The surface that this nanobody covered on its target, a DUF7683 domain-containing protein from Enterobacterales, took in a helix bearing exposed leucines, the loop that follows it and the edge of a nearby strand.

Target sequence: MNIIYTIDVYSKETEDLLSEIELPPEKAHEMADILGLKFTDREEFMCGIGVYNLTKKQALQLELLVGRMFFSDDVTLQISGGESRA

Starting nanobody: EVQLVESGGGLVQPGGSLTLSCAASGFSLSDYAMAWYRQAPGKKRELVAGINPEGGTEYMDSVKGRFTISRDNAKNSVYLQMNSLRAEDTAVYYCATMERVGIRNSSPGDNNLWGQGTLVTVSS

Computed backbone of the complex, before any changes:
């Protein structure tokens, strides 16, 4: 079973999903730390369960963790997990 | 012309220190997350440290407490202070903008701009 994590990028104007950005699953502990997840929420996240809206601060820190920029004032961002399709 | 220029690499003994510098020209660094990467022979390029426009930082585990990334927007530059250097820190170090993905790509730094790299060799 392979867990993947994505940043889902939504337009604030249209609410459409613009893109999904894959994150490295081996950094899930660091992601959970950035999200401030503890106890049950953290355990569920480590299993690929849950959807979390990102604050600007959390988004900018996730950018550093993964080495790619995806934040702007024109979008809302969510991090979510799931099973790999491969 | 848009570029990043690294300097400060060299040969150093274990336990020594080096400061790497990265100067941008042709665009302002102020809106970009900036990073130092390194690549040792036979290894994948890896993210060493990053710094965002608001001053937040991130480090790979093996360099935490030894390396410090900083930025000086007035000098349009990013720095990596490397202390307590070890043989495993030997690599070519690259300064880069982080690529913007997911929405627009309209500014020069959004294109994942890289420097040429500077060699750091830690050897007794």
């Amino acid at each position: 079973m392979n867990i993947i994590y994505t940043i889902d990028v939504y337009s604030k104007e249209t609410e459409d999903l613009l893109s999904e950005i894959e994150l490295p699953p081996e950094k899930a502990h660091e992601m959970a730390d950035i999200l401030g997840l503890k106890f049950t929420d953290r355990e569920e996240f480590m299993c690929g369960i849950g959807v979390y809206n990102l604050t600007k601060k959390q988004a900018l820190q996730l950018e550093l963790l993964v080495g790619r920029m995806f934040f702007s004032d024109d979008v809302t961002l969510q991090i979510s997990g799931g099973e790999s399709r491969a | 012309e848009v570029q990043l220029v690294e300097s400060g690499g060299g040969l150093v003994q274990p336990g020594g220190s080096l400061t790497l510098s990265c100067a941008a020209s042709g665009f302002s660094l102020s809106d970009y997350a900036m990073a130092w990467y390194r690549q040792a022979p036979g290894k994948k390029r890896e993210l060493v440290a990053g710094i965002n426009p608001e001053g937040g930082t991130e480090y790979m585990d093996s360099v935490k407490g030894r390396f410090t990334i900083s930025r000086d927007n007035a000098k349009n530059s990013v720095y990596l202070q490397m202390n307590s250097l070890r043989a495993e820190d030997t690599a070519v170090y690259y300064c880069a903008t982080m690529e913007r993905v997911g929405i627009r790509n309209s500014s020069p730094g959004d294109n994942n701009l890289w420097g040429q790299g500077t060699l750091v060799t830690v050897s007794s």

All structures and effects on binding were computed, and none was measured. Each step made substitutions in the template, the best binder so far, which was at first the starting nanobody. Residues are numbered sequentially along each chain, not by an antibody scheme.

## Step 1: Met98→Leu + Arg100→Trp

In CDR3, Met98 rested against target Leu64, Gly67 and Arg68, while Arg100 lay on target Met69 and hydrogen-bonded to the Phe71 backbone. The pair greatly weakened the predicted interaction. The variant could not be placed reliably, though one possible cost was trading arginine's long, flexible hydrogen-bond donor for a rigid ring.

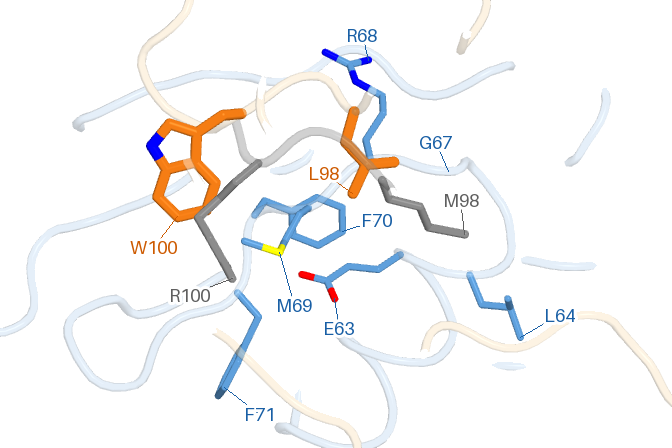
Met98→Leu + Arg100→Trp beside target Leu64, Met69 and Phe71, with old side chains gray, new ones orange and target residues blue. These views use one predicted model apiece and draw its polar contacts as dashes; the text follows the consensus of the predictions, so the two can differ.

## Step 2: Ala33→Ile + Asn52→Val + Val101→Lys

Ala33 in CDR1 touched target Met69, and Asn52 in CDR2 touched target Leu64. Val101 in CDR3 met target Ile21 and Arg68 and shared a backbone hydrogen bond with Met69. With these substitutions introduced, predicted affinity fell sharply. No dependable pose emerged. A lysine near target Arg68 may have been repelled, but its effect was not isolated.

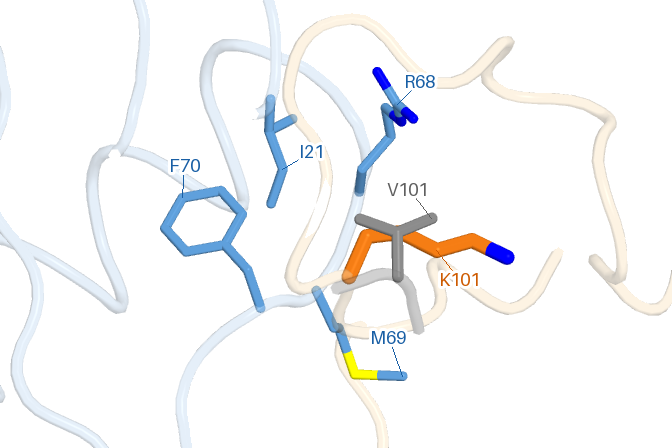
Val101→Lys overlaid on the template pose, near target Ile21 and Arg68.

## Step 3: Asn52→Val + Gly102→His + Ile103→Trp

Asn52 lay against target Leu64. In CDR3, the Gly102 backbone hydrogen-bonded to target Ser19, and Ile103 grazed target Val9, Leu18, Ser72 and Val75. The takeaway was that modelled binding deteriorated badly. The new contacts were uncertain, but two large rings may have crowded this part of the loop.

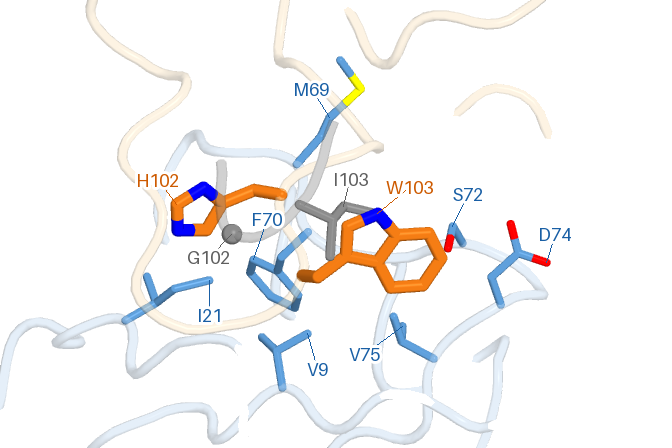
Gly102→His + Ile103→Trp overlaid on the template pose, near target Val9, Ile21 and Val75.

## Step 4: Ala33→Tyr + Gly56→Leu + Arg100→Trp

Ala33 and Arg100 both contacted target Met69, and the arginine also bonded to the target's Phe71 backbone. Gly56 in CDR2 brushed target Leu64. In summary, this was a large predicted setback. The complex was poorly defined, perhaps because two new aromatic side chains could not fit around target Met69.

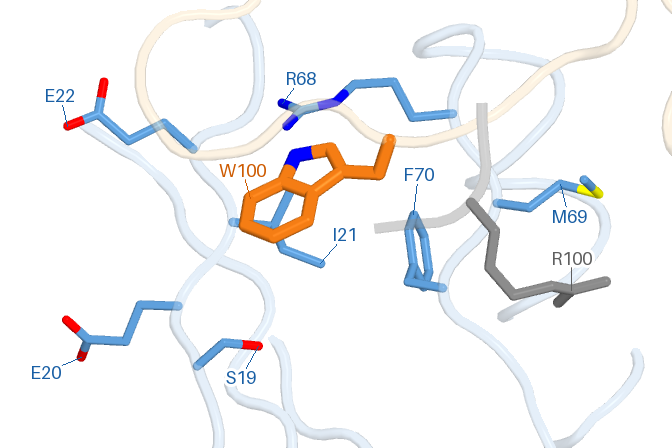
Arg100→Trp overlaid on the template pose, with target Ile21, Arg68 and Met69.

## Step 5: Glu58→Leu + Arg100→Trp

Glu58 in CDR2 hydrogen-bonded to target Gln61 and leaned on Leu64, while Arg100 engaged target Met69 and Phe71. Under this variant, interaction was predicted to be disfavoured, and its geometry was unclear. All three variants carrying Trp100 had now lost ground, which cast suspicion on it, although it never appeared alone.

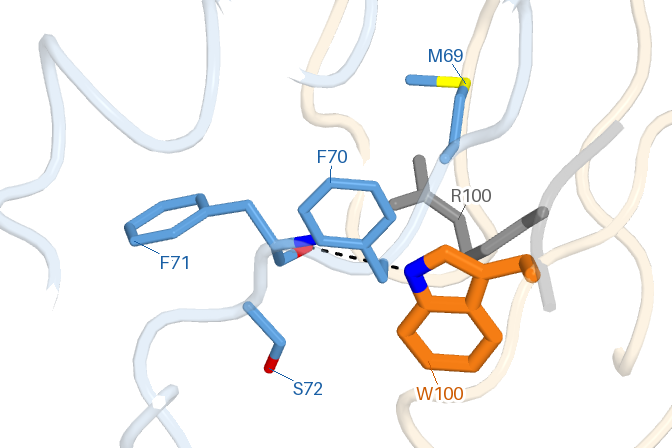
Arg100→Trp beside target Met69, Phe70 and Phe71.

## Step 6: Ala33→Gly + Asn52→Pro + Ile103→Val

Ala33 sat on target Met69 and Asn52 on target Leu64, while Ile103 made only glancing contacts. This combination severely weakened the computed interaction and left no trustworthy pose. Glycine loosens a backbone and proline restricts it, so CDR1 or CDR2 may have changed shape.

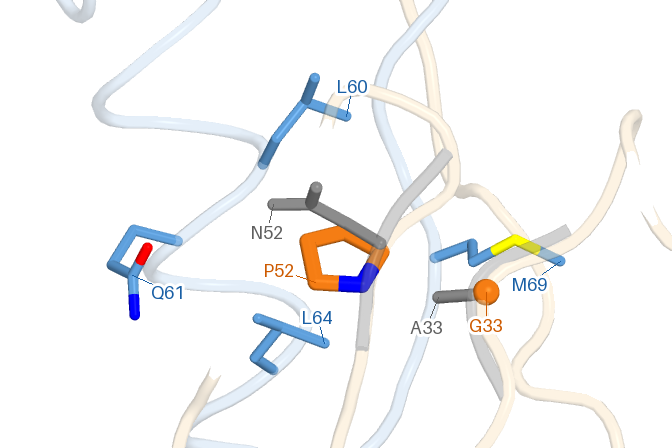
Ala33→Gly + Asn52→Pro overlaid on the template pose, near target Leu60, Leu64 and Met69.

## Step 7: Met98→Leu + Glu99→Gln

Met98 covered target Leu64, Gly67 and Arg68, and its neighbour Glu99 paired backbone to backbone with target Met69. With both substitutions in place, expected affinity dropped steeply. Both were conservative, and without a reliable structure the contacts offered no explanation.

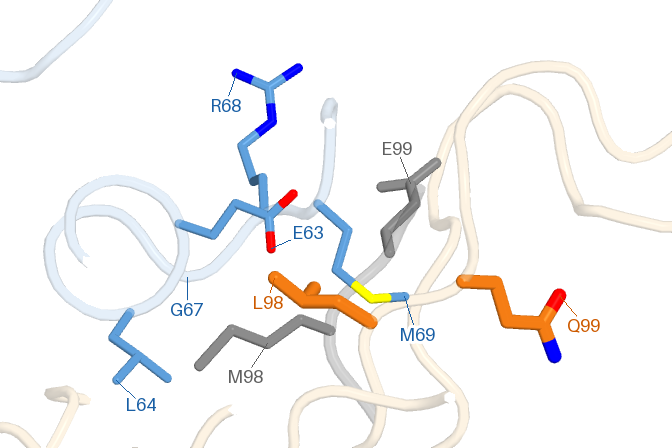
Met98→Leu + Glu99→Gln overlaid on the template pose, near target Leu64, Gly67 and Met69.

## Step 8: Glu99→Arg + Val101→Ala

Glu99 and Val101 each formed a backbone hydrogen bond with target Met69, and the valine also touched target Ile21 and Arg68. The upshot was much poorer predicted binding, with no settled pose. Alanine offers less nonpolar surface, and the charge reversal may have been unwelcome near target Arg68.

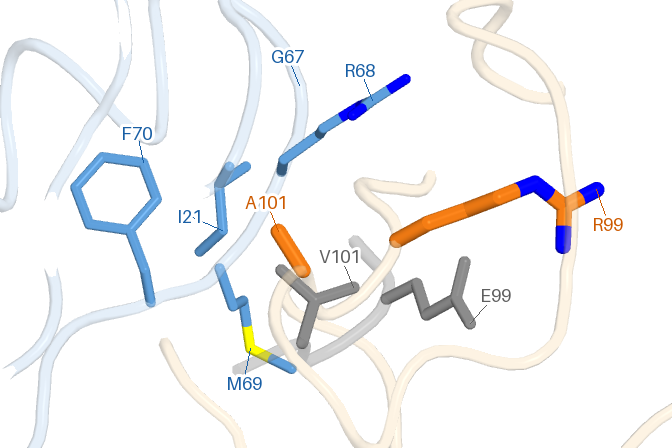
Glu99→Arg + Val101→Ala beside target Ile21, Arg68 and Met69.

## Step 9: Ala33→Met + Arg100→Val + Val101→Trp

All three original residues engaged target Met69, Ala33 and Arg100 by packing and Val101 through its backbone. Overall, the prediction was a major setback. The binder's position was left in doubt, possibly because so much bulk had been redistributed around one target loop.

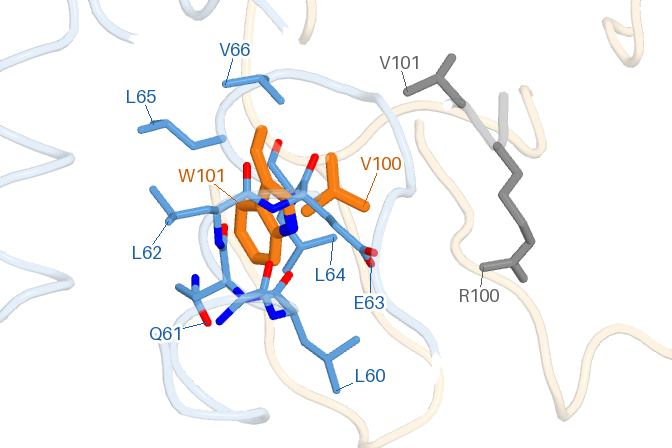
Arg100→Val + Val101→Trp overlaid on the template pose, with target Ala59 through Val66.

## Step 10: Glu58→Tyr + Arg104→Tyr

Glu58 contacted target Gln61 and Leu64, whereas Arg104 in CDR3 had no consistent partner on the target. Under this variant, the modelled interaction was essentially unaffected, and the starting design remained the template.

Tyr58 lay across target Leu64 and Leu65 without the Gln61 hydrogen bond, and Tyr104 made no lasting contact. Binder Tyr32 and Glu54 lost their packing on target Met69 and Leu60, respectively, and Gly102 lost its bond to target Ser19. The new nonpolar contact may have offset these losses.

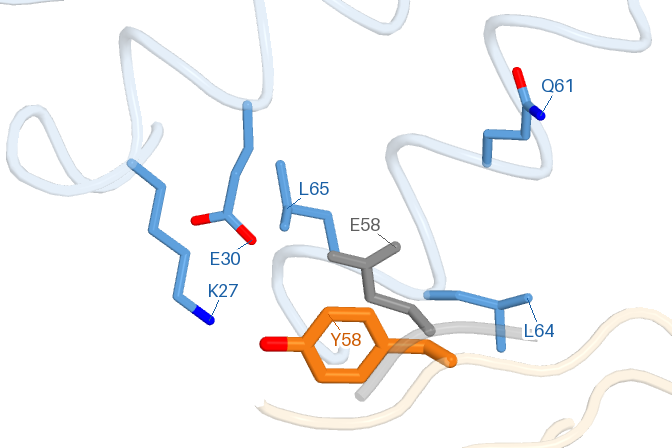
Glu58→Tyr beside target Gln61, Leu64 and Leu65.

## Step 11: Gly56→Ile + Glu58→Leu + Met98→Leu

All three positions bordered target Leu64, Gly56 only faintly. Glu58 also bonded to target Gln61, and Met98 reached target Gly67 and Arg68. The trio greatly strengthened the predicted interaction, and this variant became the template.

Ile56 now covered target Leu60 and Gln61, Leu58 nestled among target Ile34, Leu64 and Leu65, and Leu98 added target Glu63 and Met69 to the methionine's contacts. Framework Leu47 reached target Leu65 and Val101 reached target Phe70, although binder Asp61 came near the like charge of target Asp33. The same Tyr32, Glu54 and Gly102 contacts disappeared as in step 10.

Aliphatic side chains probably suited the helix by burying its exposed leucines. Leu58 and Leu98 had each appeared in losing variants, so the benefit could be assigned only to the combination.

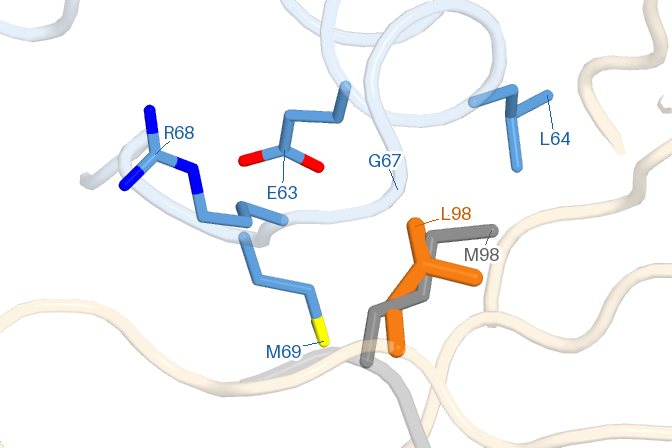
Met98→Leu beside target Glu63, Leu64, Gly67, Arg68 and Met69.

## Step 12: Asn52→Tyr + Glu54→Tyr + Leu58→Trp

In the new template's CDR2, Asn52 skimmed target Leu60 and Leu64, Glu54 formed a salt bridge with target Lys56, and Leu58 met target Ile34, Leu64 and Leu65. With the three aromatics introduced, computed affinity fell a long way. No pose was convincing. The rings may have been too large, and tyrosine could not supply the salt bridge.

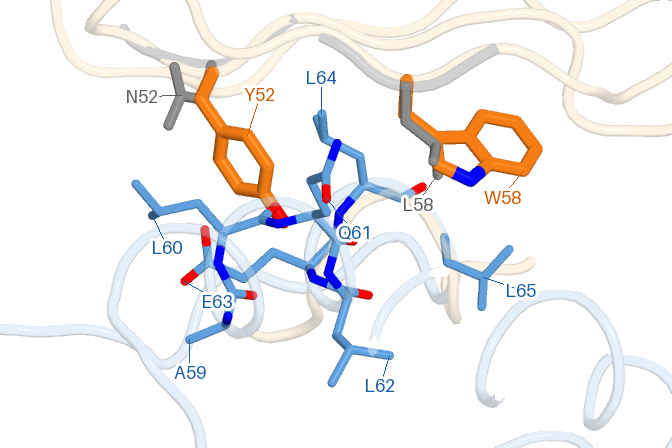
Asn52→Tyr + Leu58→Trp overlaid on the template pose, near target Leu60, Leu64 and Leu65.

## Step 13: Tyr32→Leu + Val101→Ile

Tyr32 in CDR1 scarcely reached target Met69, while Val101 fitted against target Arg68, Met69 and Phe70. The takeaway here was that predicted binding deteriorated. Leu32 remained marginal, and Ile101 kept the backbone bond to target Met69 but packed only against Arg68. The extra carbon may have spoiled a close fit, though the loss of Tyr32 could also have mattered.

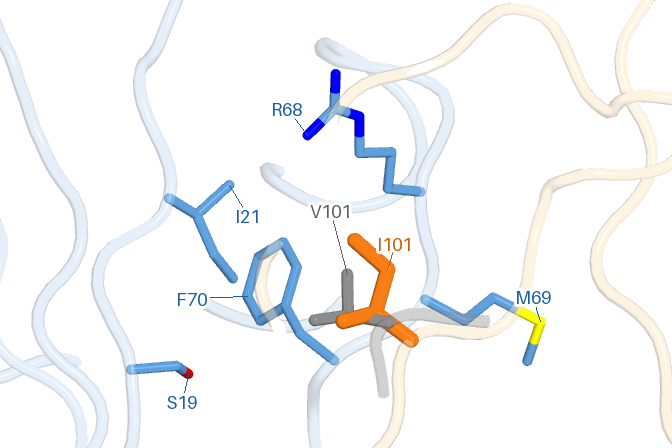
Val101→Ile beside target Arg68, Met69 and Phe70.

## Step 14: Glu54→Asp + Leu58→Ala

Glu54 paired with target Lys56, and Leu58 covered target Ile34, Leu64 and Leu65. In sum, shortening both was a large modelled setback.

The binder shifted, leaving Ala58 against target Leu60. Asp54 kept the salt bridge but approached the negatively charged target Asp73. Binder Ile56 and Thr57 lost hold of target Gln61, and Leu47 moved from target Leu65 to Leu64. New hydrogen bonds from Arg100 and Asn112 to the target backbone apparently could not make up for the lost packing and added repulsion.

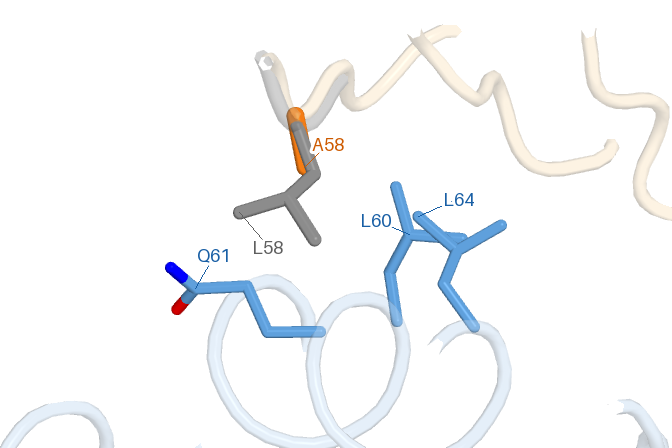
Leu58→Ala with the old binder overlaid on the new pose, near target Leu60, Gln61 and Leu64.

## Step 15: Glu54→Thr + Leu98→Ile

Glu54 held the salt bridge to target Lys56, and Leu98 spanned target Glu63, Leu64 and Gly67 through Met69. Under this variant, interaction was predicted to be strongly disfavoured. Thr54 found no stable contact, Ile98 missed target Glu63, and Val101 came away from target Phe70. The missing charge, isoleucine's branching close to the backbone, or both may have been responsible.

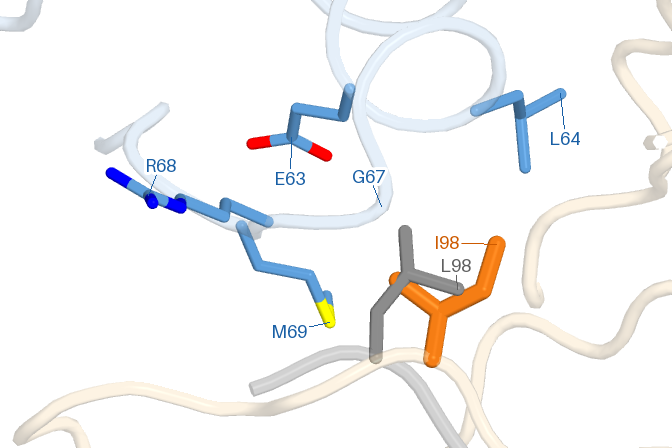
Leu98→Ile beside target Glu63, Leu64 and Met69.

## Step 16: Asn52→Ser + Glu99→Gln

Asn52 lightly touched target Leu60 and Leu64, and Glu99 made backbone hydrogen bonds with target Gly67 and Met69. This pair strengthened the predicted interaction and was carried into the template.

Ser52 settled against target Leu60, and Gln99 kept only the bond to target Met69. Binder Glu54 regained target Leu60, and Arg100 regained its bond to the target's Phe71 backbone. The smaller serine may have let CDR2 sit closer. Leu98 with Gln99 had fared badly in step 7, which suggested that their value depended on the accompanying CDR2.

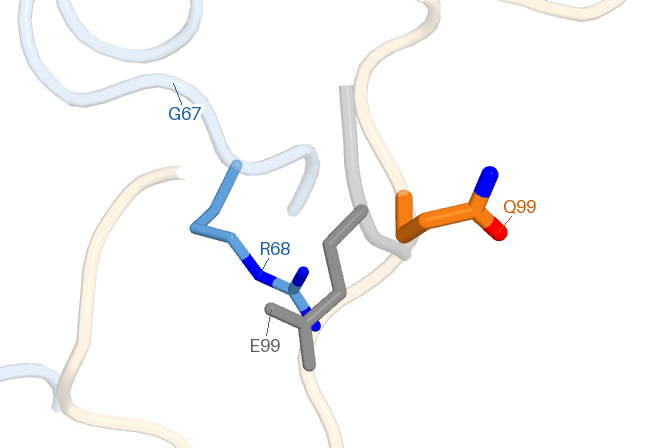
Glu99→Gln beside target Gly67 and Arg68.

## Step 17: Ile56→Glu + Thr57→Ser

Ile56 lay along target Lys57, Leu60 and Gln61, and the backbone of the adjacent Thr57 bonded to target Gln61. With these substitutions introduced, predicted affinity fell. Glu56 kept the same neighbours and added a hydrogen bond to target Gln61, while Ser57 preserved the backbone bond. The contacts therefore did not explain the decline, though partly burying a charge may have been costly.

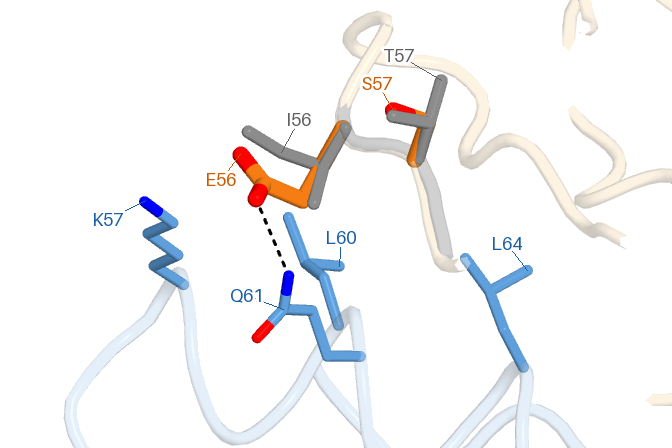
Ile56→Glu + Thr57→Ser beside target Lys57, Leu60 and Gln61.

## What the predictions favoured

The best design came from step 16 and was predicted to bind far better than the start. It carried Asn52→Ser + Gly56→Ile + Glu58→Leu + Met98→Leu + Glu99→Gln.

Final nanobody: EVQLVESGGGLVQPGGSLTLSCAASGFSLSDYAMAWYRQAPGKKRELVAGISPEGITLYMDSVKGRFTISRDNAKNSVYLQMNSLRAEDTAVYYCATLQRVGIRNSSPGDNNLWGQGTLVTVSS

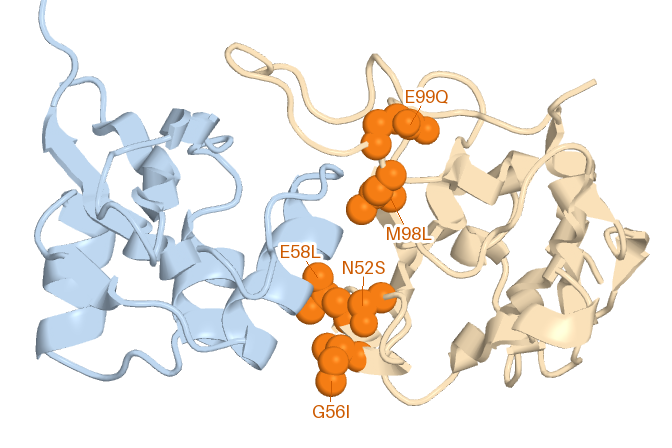
The whole final complex, with the target pale blue, the binder pale orange and side chains that differ from the start as orange spheres.

On the target helix, the predictions favoured medium-sized aliphatic side chains. Binder Ile56, Leu58 and Leu98 together covered target Leu60, Leu64 and Leu65, supported by framework Leu47 and Met60. Beside them, the preferred design had a small serine at binder position 52 and a glutamate at 54, near target Lys56.

On the target loop, they favoured backbone pairing of binder Gln99 and Val101 with target Met69, around which binder Ala33, Pro53 and Arg100 also packed. Arginine at 100 could reach the target's Phe71 backbone, and a compact valine at 101 fitted among target Ile21, Arg68 and Phe70.

The predictions went against every variant that replaced binder Ala33, Glu54, Arg100 or Val101, and against those that crowded CDR2 with aromatics, trimmed Leu58 to alanine or put glutamate at 56. Because substitutions always came in groups, these preferences applied most firmly to the combinations tried.